Q: What surface of the target does this binder cover?

A: It covers a mostly helical face of a bacterial DUF86 domain-containing protein, where acidic and basic side chains lie among nonpolar patches. The binder is a helical miniprotein of 94 residues.

Q: Here is the target sequence: MSIENLLVNRVLLEKQLFWLEHSFEETTKIGLKPSYEVDEFDSYENLCSRFGRMIDFLVRKMFRAIDAVEFENQGTLIDTVNNAHKRGLFENIETIREIKDLRNAIAHEYIDDYLQELFEDIMKLTPDLIELAKITLKYTEQYQK

And here is the starting binder: GYSRSERARLARRLYIQYAKYGGAEDFDDDKNAPKADKVFDVRDAAMNLIDEDPEGHDDIFDAIEVYVDAVEDGASDEETEAAFQALKAVVEAN

Here is the predicted structure of the unmutated complex.
């Protein structure tokens, strides 16, 4: 049932948001540095993987589930994102494009000289992704009993 | 078992190789690709299990390592699919 699937996905989103926020708190304490200890690099690696998981989950599971409950035709991932924008889940299209570009960078292997830019971008954009997740949770509260 | 560093590295490798095998390397290239959705579901379930038990699930990490090695080494589609199905089976058993 569409509403039941959405509510299951809300639970999973809350769990993933907890871990994304945990990773972001760790990397905030570390900050941006010319080089990293192993434990510090591990924290950034966790943030990168959780960032990628979150935006993929939001689009593939949450936004699609909202589309299904609200009787929108399932289309491309771009169509799904456009519907989320129409719902007001995010205001700034450029920020979503930046999140998408960073997600694509995380999905590719990287080398040491790209590392500084990747970590700068992740620290910049993670607050925006956290906010997107929170707005999505708030929007879907209307479907809870 | 797996150290914290090994876990972080395998988690990131799984994310990278899910994108390659599933055809989701670029976000907007993955329109309505059924293979990408199947790979996404298995990866996401594996990562949720690992998050909930940060010291356990050696079986999941073993299966992750076999899968990511297959994709990274350019194994045949048949070998990579077999590794993916083994990972799926371990995830579903938990």
């Amino acid at each position: 049932m569409s509403i039941e699937n959405l509510l299951v996905n809300r639970v999973l989103l809350e769990k993933q948001l907890f871990w994304l926020e945990h990773s972001f708190e760790e990397t905030t304490k570390i900050g941006l540095k010319p080089s990293y200890e192993v434990d510090e690099f591990d924290s950034y690696e966790n943030l990168c993987s959780r960032f990628g998981r979150m935006i993929d989950f939001l689009v593939r599971k949450m936004f699609r589930a909202i589309d299904a409950v609200e009787f929108e035709n399932q289309g491309t991932l771009i169509d799904t994102v456009n519907n989320a924008h129409k719902r007001g889940l995010f205001e700034n299209i450029e920020t979503i494009r930046e999140i998408k570009d960073l997600r694509n960078a995380i999905a590719h292997e990287y080398i040491d000289d790209y590392l500084q830019e990747l970590f700068e971008d992740i620290m910049k954009l993670t607050p925006d992704l956290i906010e997107l997740a929170k707005i999505t949770l708030k929007y879907t509260e209307q479907y809870q009993k | 078992g797996y150290s914290r560093s090994e876990r972080a590295r395998l988690a990131r490798r799984l994310y990278i190789q899910y994108a390659k095998y599933g055809g989701a390397e670029d976000f907007d290239d993955d329109k309505n690709a059924p293979k990408a959705d199947k790979v996404f579901d298995v990866r996401d379930a594996a990562m949720n299990l690992i998050d909930e038990d940060p010291e356990g699930h050696d079986d999941i990490f073993d299966a992750i390592e076999v899968y990511v090695d297959a994709v990274e080494d350019g194994a045949s589609d048949e070998e990579t699919e077999a590794a993916f199905q083994a990972l799926k089976a371990v995830v579903e058993a938990n």

What are the answers based on?

A: All structures are computed, and the effect of each replacement is deduced from the modelled interface rather than measured.

Q: The first candidate carries D69->N, in the binder's third helix. What happens?

A: The predicted effect is negative. Neither side chain makes a lasting contact with the target. Elsewhere, binder R9 loses its salt bridge to target D42, and binder R12 shifts from target Y110 to E109 and I111. The contacts do not explain how removing this charge causes those shifts. The starting design stays.

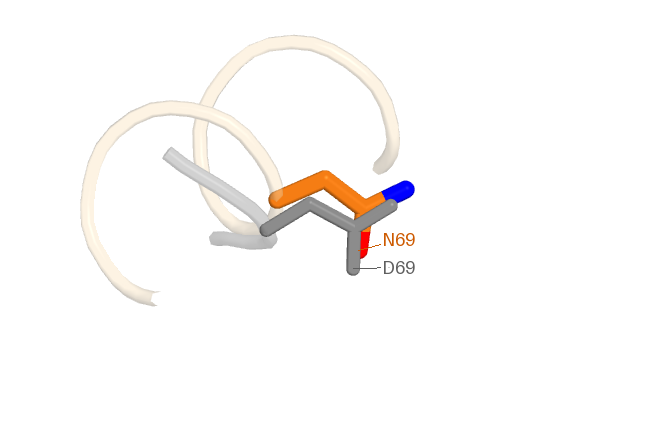
Binder D69->N is shown with the old side chain gray and the new one orange; target residues, otherwise blue, are too distant to appear. In every panel, a dashed line is a polar contact in that particular model; only those that persist from model to model count as bonds in the text.

Q: What about S5->I and R9->G in the first helix, with D51->M in the second?

A: Together they have a strongly negative predicted effect. Binder S5 and R9 originally bond to target D42, while binder D51 rests against target W19 and pairs with R50 and R53. The candidate cannot be placed reliably on the target, so its contacts are unknown. Losing those polar groups is a plausible cause, as is putting flexible glycine in a helix, but no single replacement can be blamed.

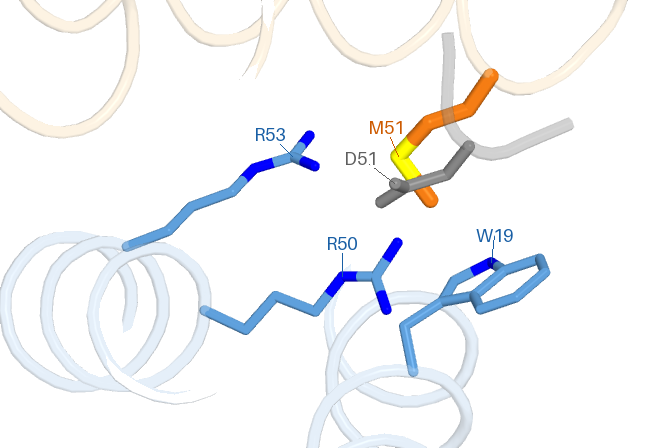
Binder D51->M is shown with target W19, R50 and R53.

Q: How does Q17->S, in the first helix, fare?

A: Its predicted effect is positive. Neither glutamine nor the smaller serine holds a contact with the target, so the contacts offer no explanation. This candidate becomes the best design so far, and S17 is carried forward.

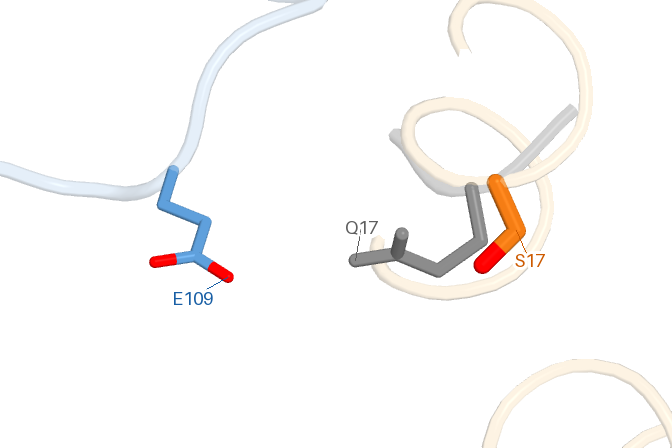
Binder Q17->S is shown with target E109.

Q: Suppose E25->D, in the loop between the first two helices, comes with D44->F and D51->E in the second helix.

A: That combination is negative in the prediction. Binder position 25 loses its backbone hydrogen bond to target R103. Binder F44 trades a hydrogen bond to target Q16 for packing against L12, Q16 and F57, while binder E51 keeps the aspartate's partners. Hydrogen bonds from binder Y18 to target D56 and binder N48 to target R53 also disappear. The added packing may not repay the lost polar contacts, and the set is dropped.

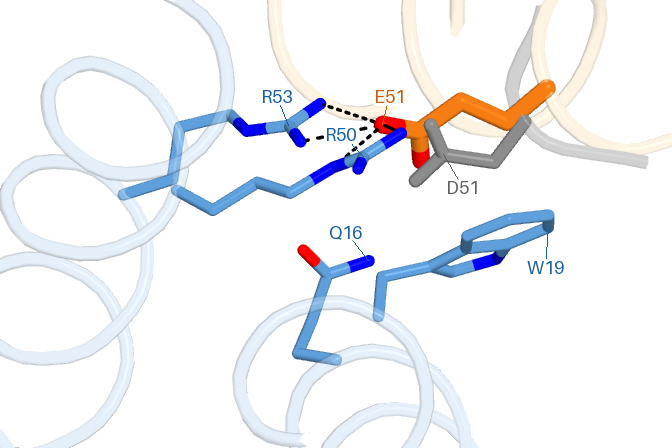
Binder D51->E is shown with target Q16, W19, R50 and R53.

Q: And R9->E, A24->E and D51->I together?

A: The predicted effect is strongly negative, and no dependable bound arrangement emerges. In the best design so far, binder R9 only grazes target E45, the backbone of binder loop residue A24 bonds to target R103, and binder D51 pairs with target R50 and R53. Isoleucine cannot form those salt bridges, and glutamate at position 9 may repel the target's acidic patch. Their shares cannot be separated.

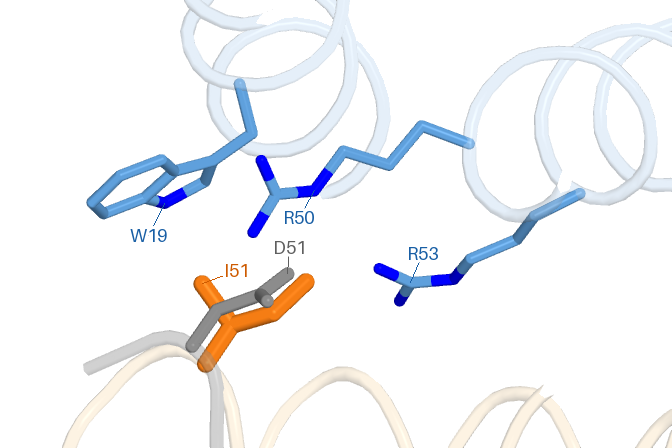
Binder D51->I is shown with target W19, R50 and R53.

Q: What does D51->E do alone?

A: It is predicted to be neutral. Glutamate still lies against target W19 and pairs with R50 and R53, and the backbone of binder D44 gains a hydrogen bond to target R53. This site seems to accept an acid of either length. The replacement is not kept here.

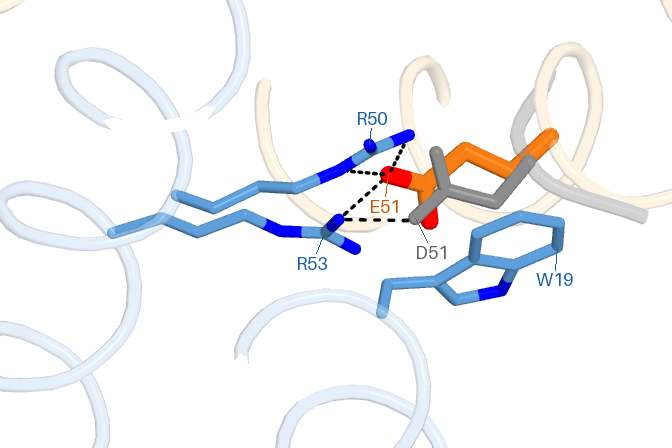
Binder D51->E is shown beside target W19, R50 and R53.

Q: What follows from A8->E, in the first helix?

A: A large negative effect is predicted. Binder A8 sits against target D42, whereas glutamate lies against target N46. Binder R4 loses its hydrogen bonds to target D39 and S43, and binder R12 loses its backbone bond to target S49. A longer, negative side chain probably fits poorly beside an aspartate and disturbs the helix's seating. Alanine stays.

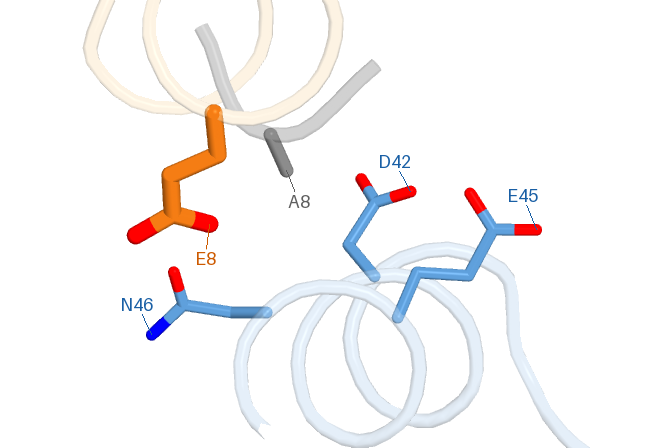
Binder A8->E is shown with target D42, E45 and N46.

Q: And A33->E, in the loop?

A: The predicted effect is neutral. Alanine has no regular partner, and glutamate gains a salt bridge to target R64. Such a pair may barely repay the cost of taking its charges away from water. The best design so far is unchanged.

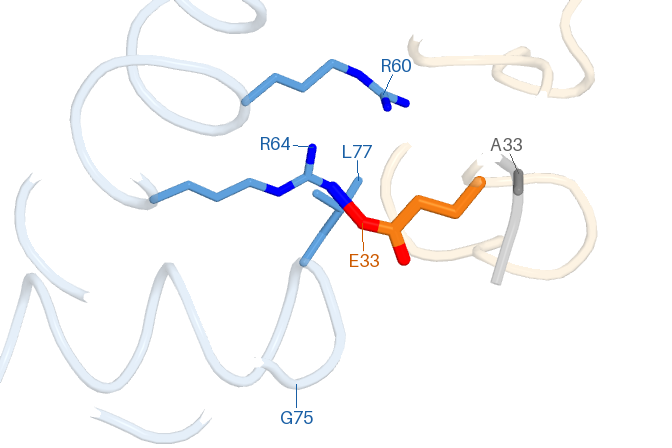
Binder A33->E is shown with target R60, R64, G75 and L77.

Q: How about Y15->K, in the first helix?

A: This comes out strongly negative in the prediction. Binder Y15 lies against target G52, D56, I106 and A107, and hydrogen bonds to D56, R103 and the G52 backbone. With lysine, the binder's placement becomes uncertain. A flexible, charged chain presumably cannot stand in for a broad ring tipped with a hydroxyl, so tyrosine stays.

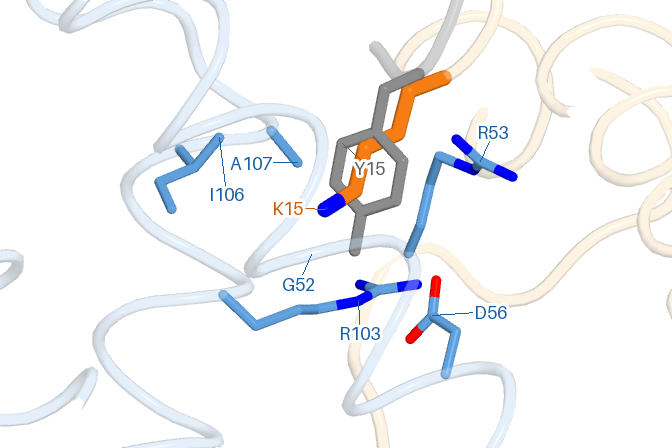
Binder Y15->K is shown with target G52, R53, D56, R103, I106 and A107.

Q: What is the result of F27->L, in the loop?

A: The prediction is essentially unchanged. Leucine gives up contact with target I55 and K100 but keeps V59, R103 and the backbone hydrogen bond to N104. Binder D26 also gains a bond to target N104. A smaller nonpolar side chain appears sufficient, although F27 is retained.

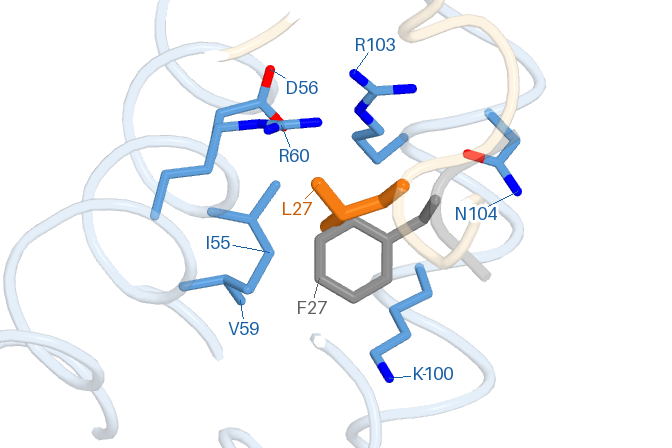
Binder F27->L is shown with target residues including I55, V59, K100, R103 and N104.

Q: Take R4->E in the first helix, D30->N in the loop and D37->L in the second helix.

A: Their joint predicted effect is strongly negative. Binder position 4 loses its salt bridge to target E26 and its hydrogen bonds to D39 and S43. Binder position 37 loses its salt bridges to target R60 and R64, and position 30 moves from target L77 to T76. Broken charge pairing at separate sites is a likely cause, though none of the replacements is isolated.

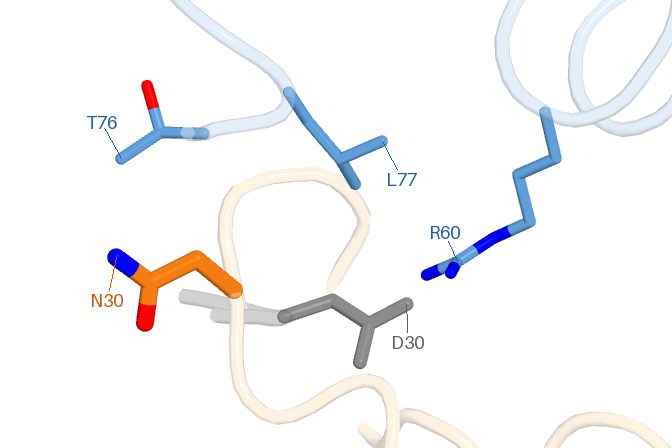
Binder D30->N is shown with target R60, T76 and L77.

Q: What about F27->P, with F40->L and N48->D in the second helix?

A: The effect is predicted to be negative. Proline, which has no backbone NH, loses the hydrogen bond to target N104, along with packing against I55, V59 and K100. Binder L40 no longer reaches target F57. Binder D48 exchanges hydrogen bonds to target Q16 and R53 for a salt bridge to R53. Binder Y15 and Y18 also lose bonds to target G52 and D56, respectively. Any of these could contribute, and the set is not kept.

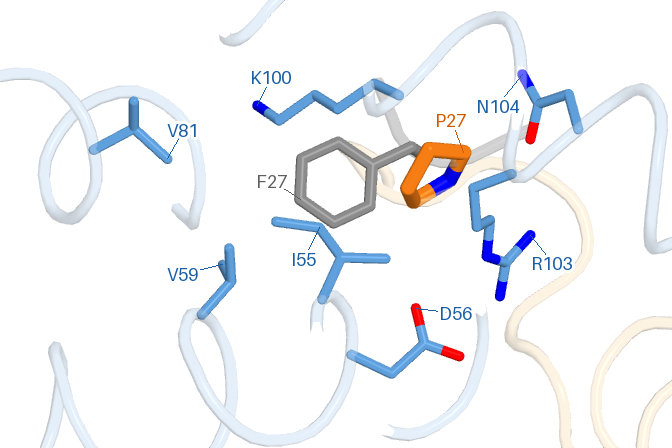
Binder F27->P is shown with target residues including I55, V59, K100, R103 and N104.

Q: How do S5->Q, Y15->R and E25->K fare together?

A: The prediction shows a large negative effect. Binder Q5 loses serine's hydrogen bond to target D42, and binder R15 rests against target S49 instead of filling the tyrosine's site. Binder K25 keeps the backbone bond to target R103 and touches H108, but binder R4 lets go of target E26, D39 and S43. Losing tyrosine is a reasonable suspect given Y15->K, although this candidate cannot establish that.

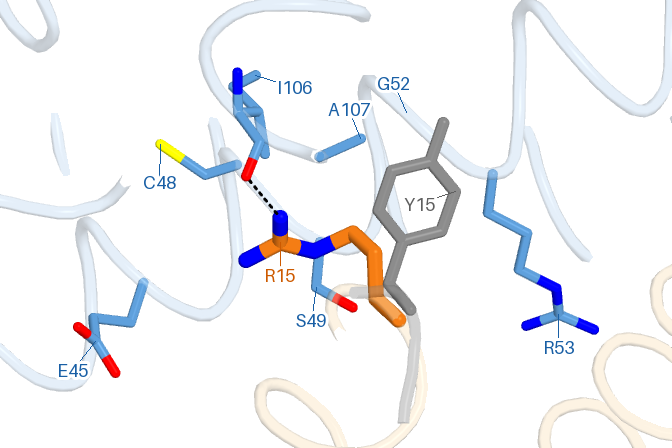
Binder Y15->R is shown with target residues including S49, G52, I106 and A107.

Q: And A33->E and D51->E, with R43->M in the second helix?

A: The predicted effect is positive. Binder R43 sits close to target R53, positive beside positive, whereas uncharged methionine packs against that arginine. Binder E51 keeps its partners, and E33 has no lasting contact this time. Binder R12, Y15 and Y18 gain packing against target C48, R53 and D56, respectively, though some other contacts are lost.

Both glutamate replacements are neutral alone, so relief of repulsion at position 43 is a plausible explanation. Methionine is not examined alone, however, and the replacements may act jointly. All three are carried forward in the new best design so far.

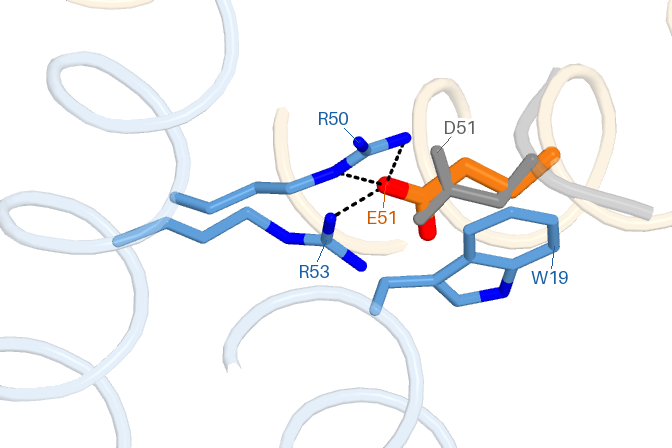
Binder D51->E is shown near target W19, R50 and R53.

Q: On that design, what do S5->A, F27->W and F40->L do?

A: Their predicted effect is neutral overall. Binder A5 loses the hydrogen bond to target D42, binder L40 loses target F57, and binder Y18 loses bonds to target R60 and R103. Tryptophan keeps most of the phenylalanine's contacts, including the backbone bond to target N104, and reaches I55. Gains may offset losses, or each replacement may be tolerated. None is adopted.

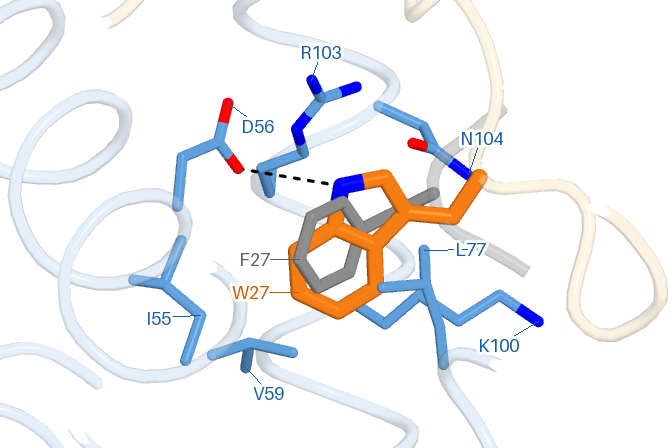
Binder F27->W is shown with target residues including I55, V59, L77, K100, R103 and N104.

Q: What happens with S17->Y?

A: A negative effect is predicted. Unlike serine, tyrosine hydrogen bonds to target E109, but binder R12 loses its packing against target C48 and I106 and its bond to the I106 backbone. Since serine also fares better than glutamine, a small side chain may help this helix settle. Serine stays.

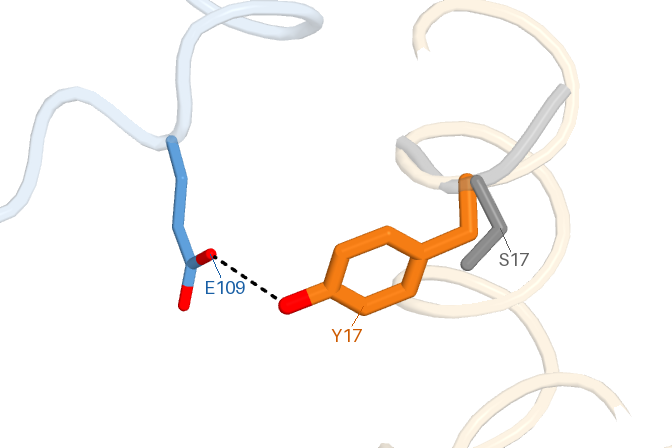
Binder S17->Y is shown with target E109.

Q: Which design is best overall?

A: It is the one combining Q17->S, A33->E, R43->M and D51->E. Their predicted effect relative to the start is strongly positive, and the interface is modelled with confidence.

Its sequence is: GYSRSERARLARRLYISYAKYGGAEDFDDDKNEPKADKVFDVMDAAMNLIEEDPEGHDDIFDAIEVYVDAVEDGASDEETEAAFQALKAVVEAN

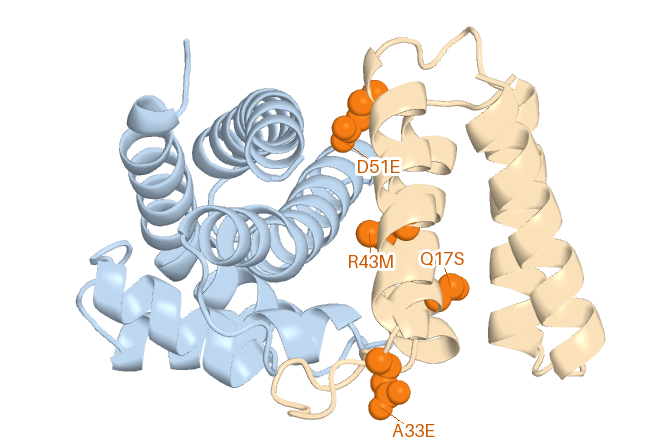
The whole complex is shown with the target pale blue, the binder pale orange and the side chains that differ from the start as orange spheres.

Q: What does this target want from a binder?

A: On the binder's first helix, the predictions favor tyrosine at 15, against target G52, D56 and I106, and small residues at 8 and 17. Single replacements support each of these. Binder R4 and R12 pair with target E26 and E45, respectively, and binder Y18 bonds to target D56, R60 and R103, though their individual worth is untested. In the binder's loop, position 27 suits a nonpolar residue whose backbone can bond to target N104.

On the second helix, the predictions favor acids facing the target's basic residues: binder D37 opposite target R60 and R64, and aspartate or glutamate at 51 opposite target R50 and R53. Between them, binder F40 lies against target F57, and binder M43 and M47 against target R53. Support here comes mostly from contacts and combined replacements.

The predictions argue against lysine at binder position 15, glutamate at 8 and bulk at 17, and more tentatively against arginine at 15 or 43, proline at 27 and stripping away paired charges. An extra hydrogen bond or salt bridge does not by itself improve predicted binding, so each is best weighed against the contacts it disturbs.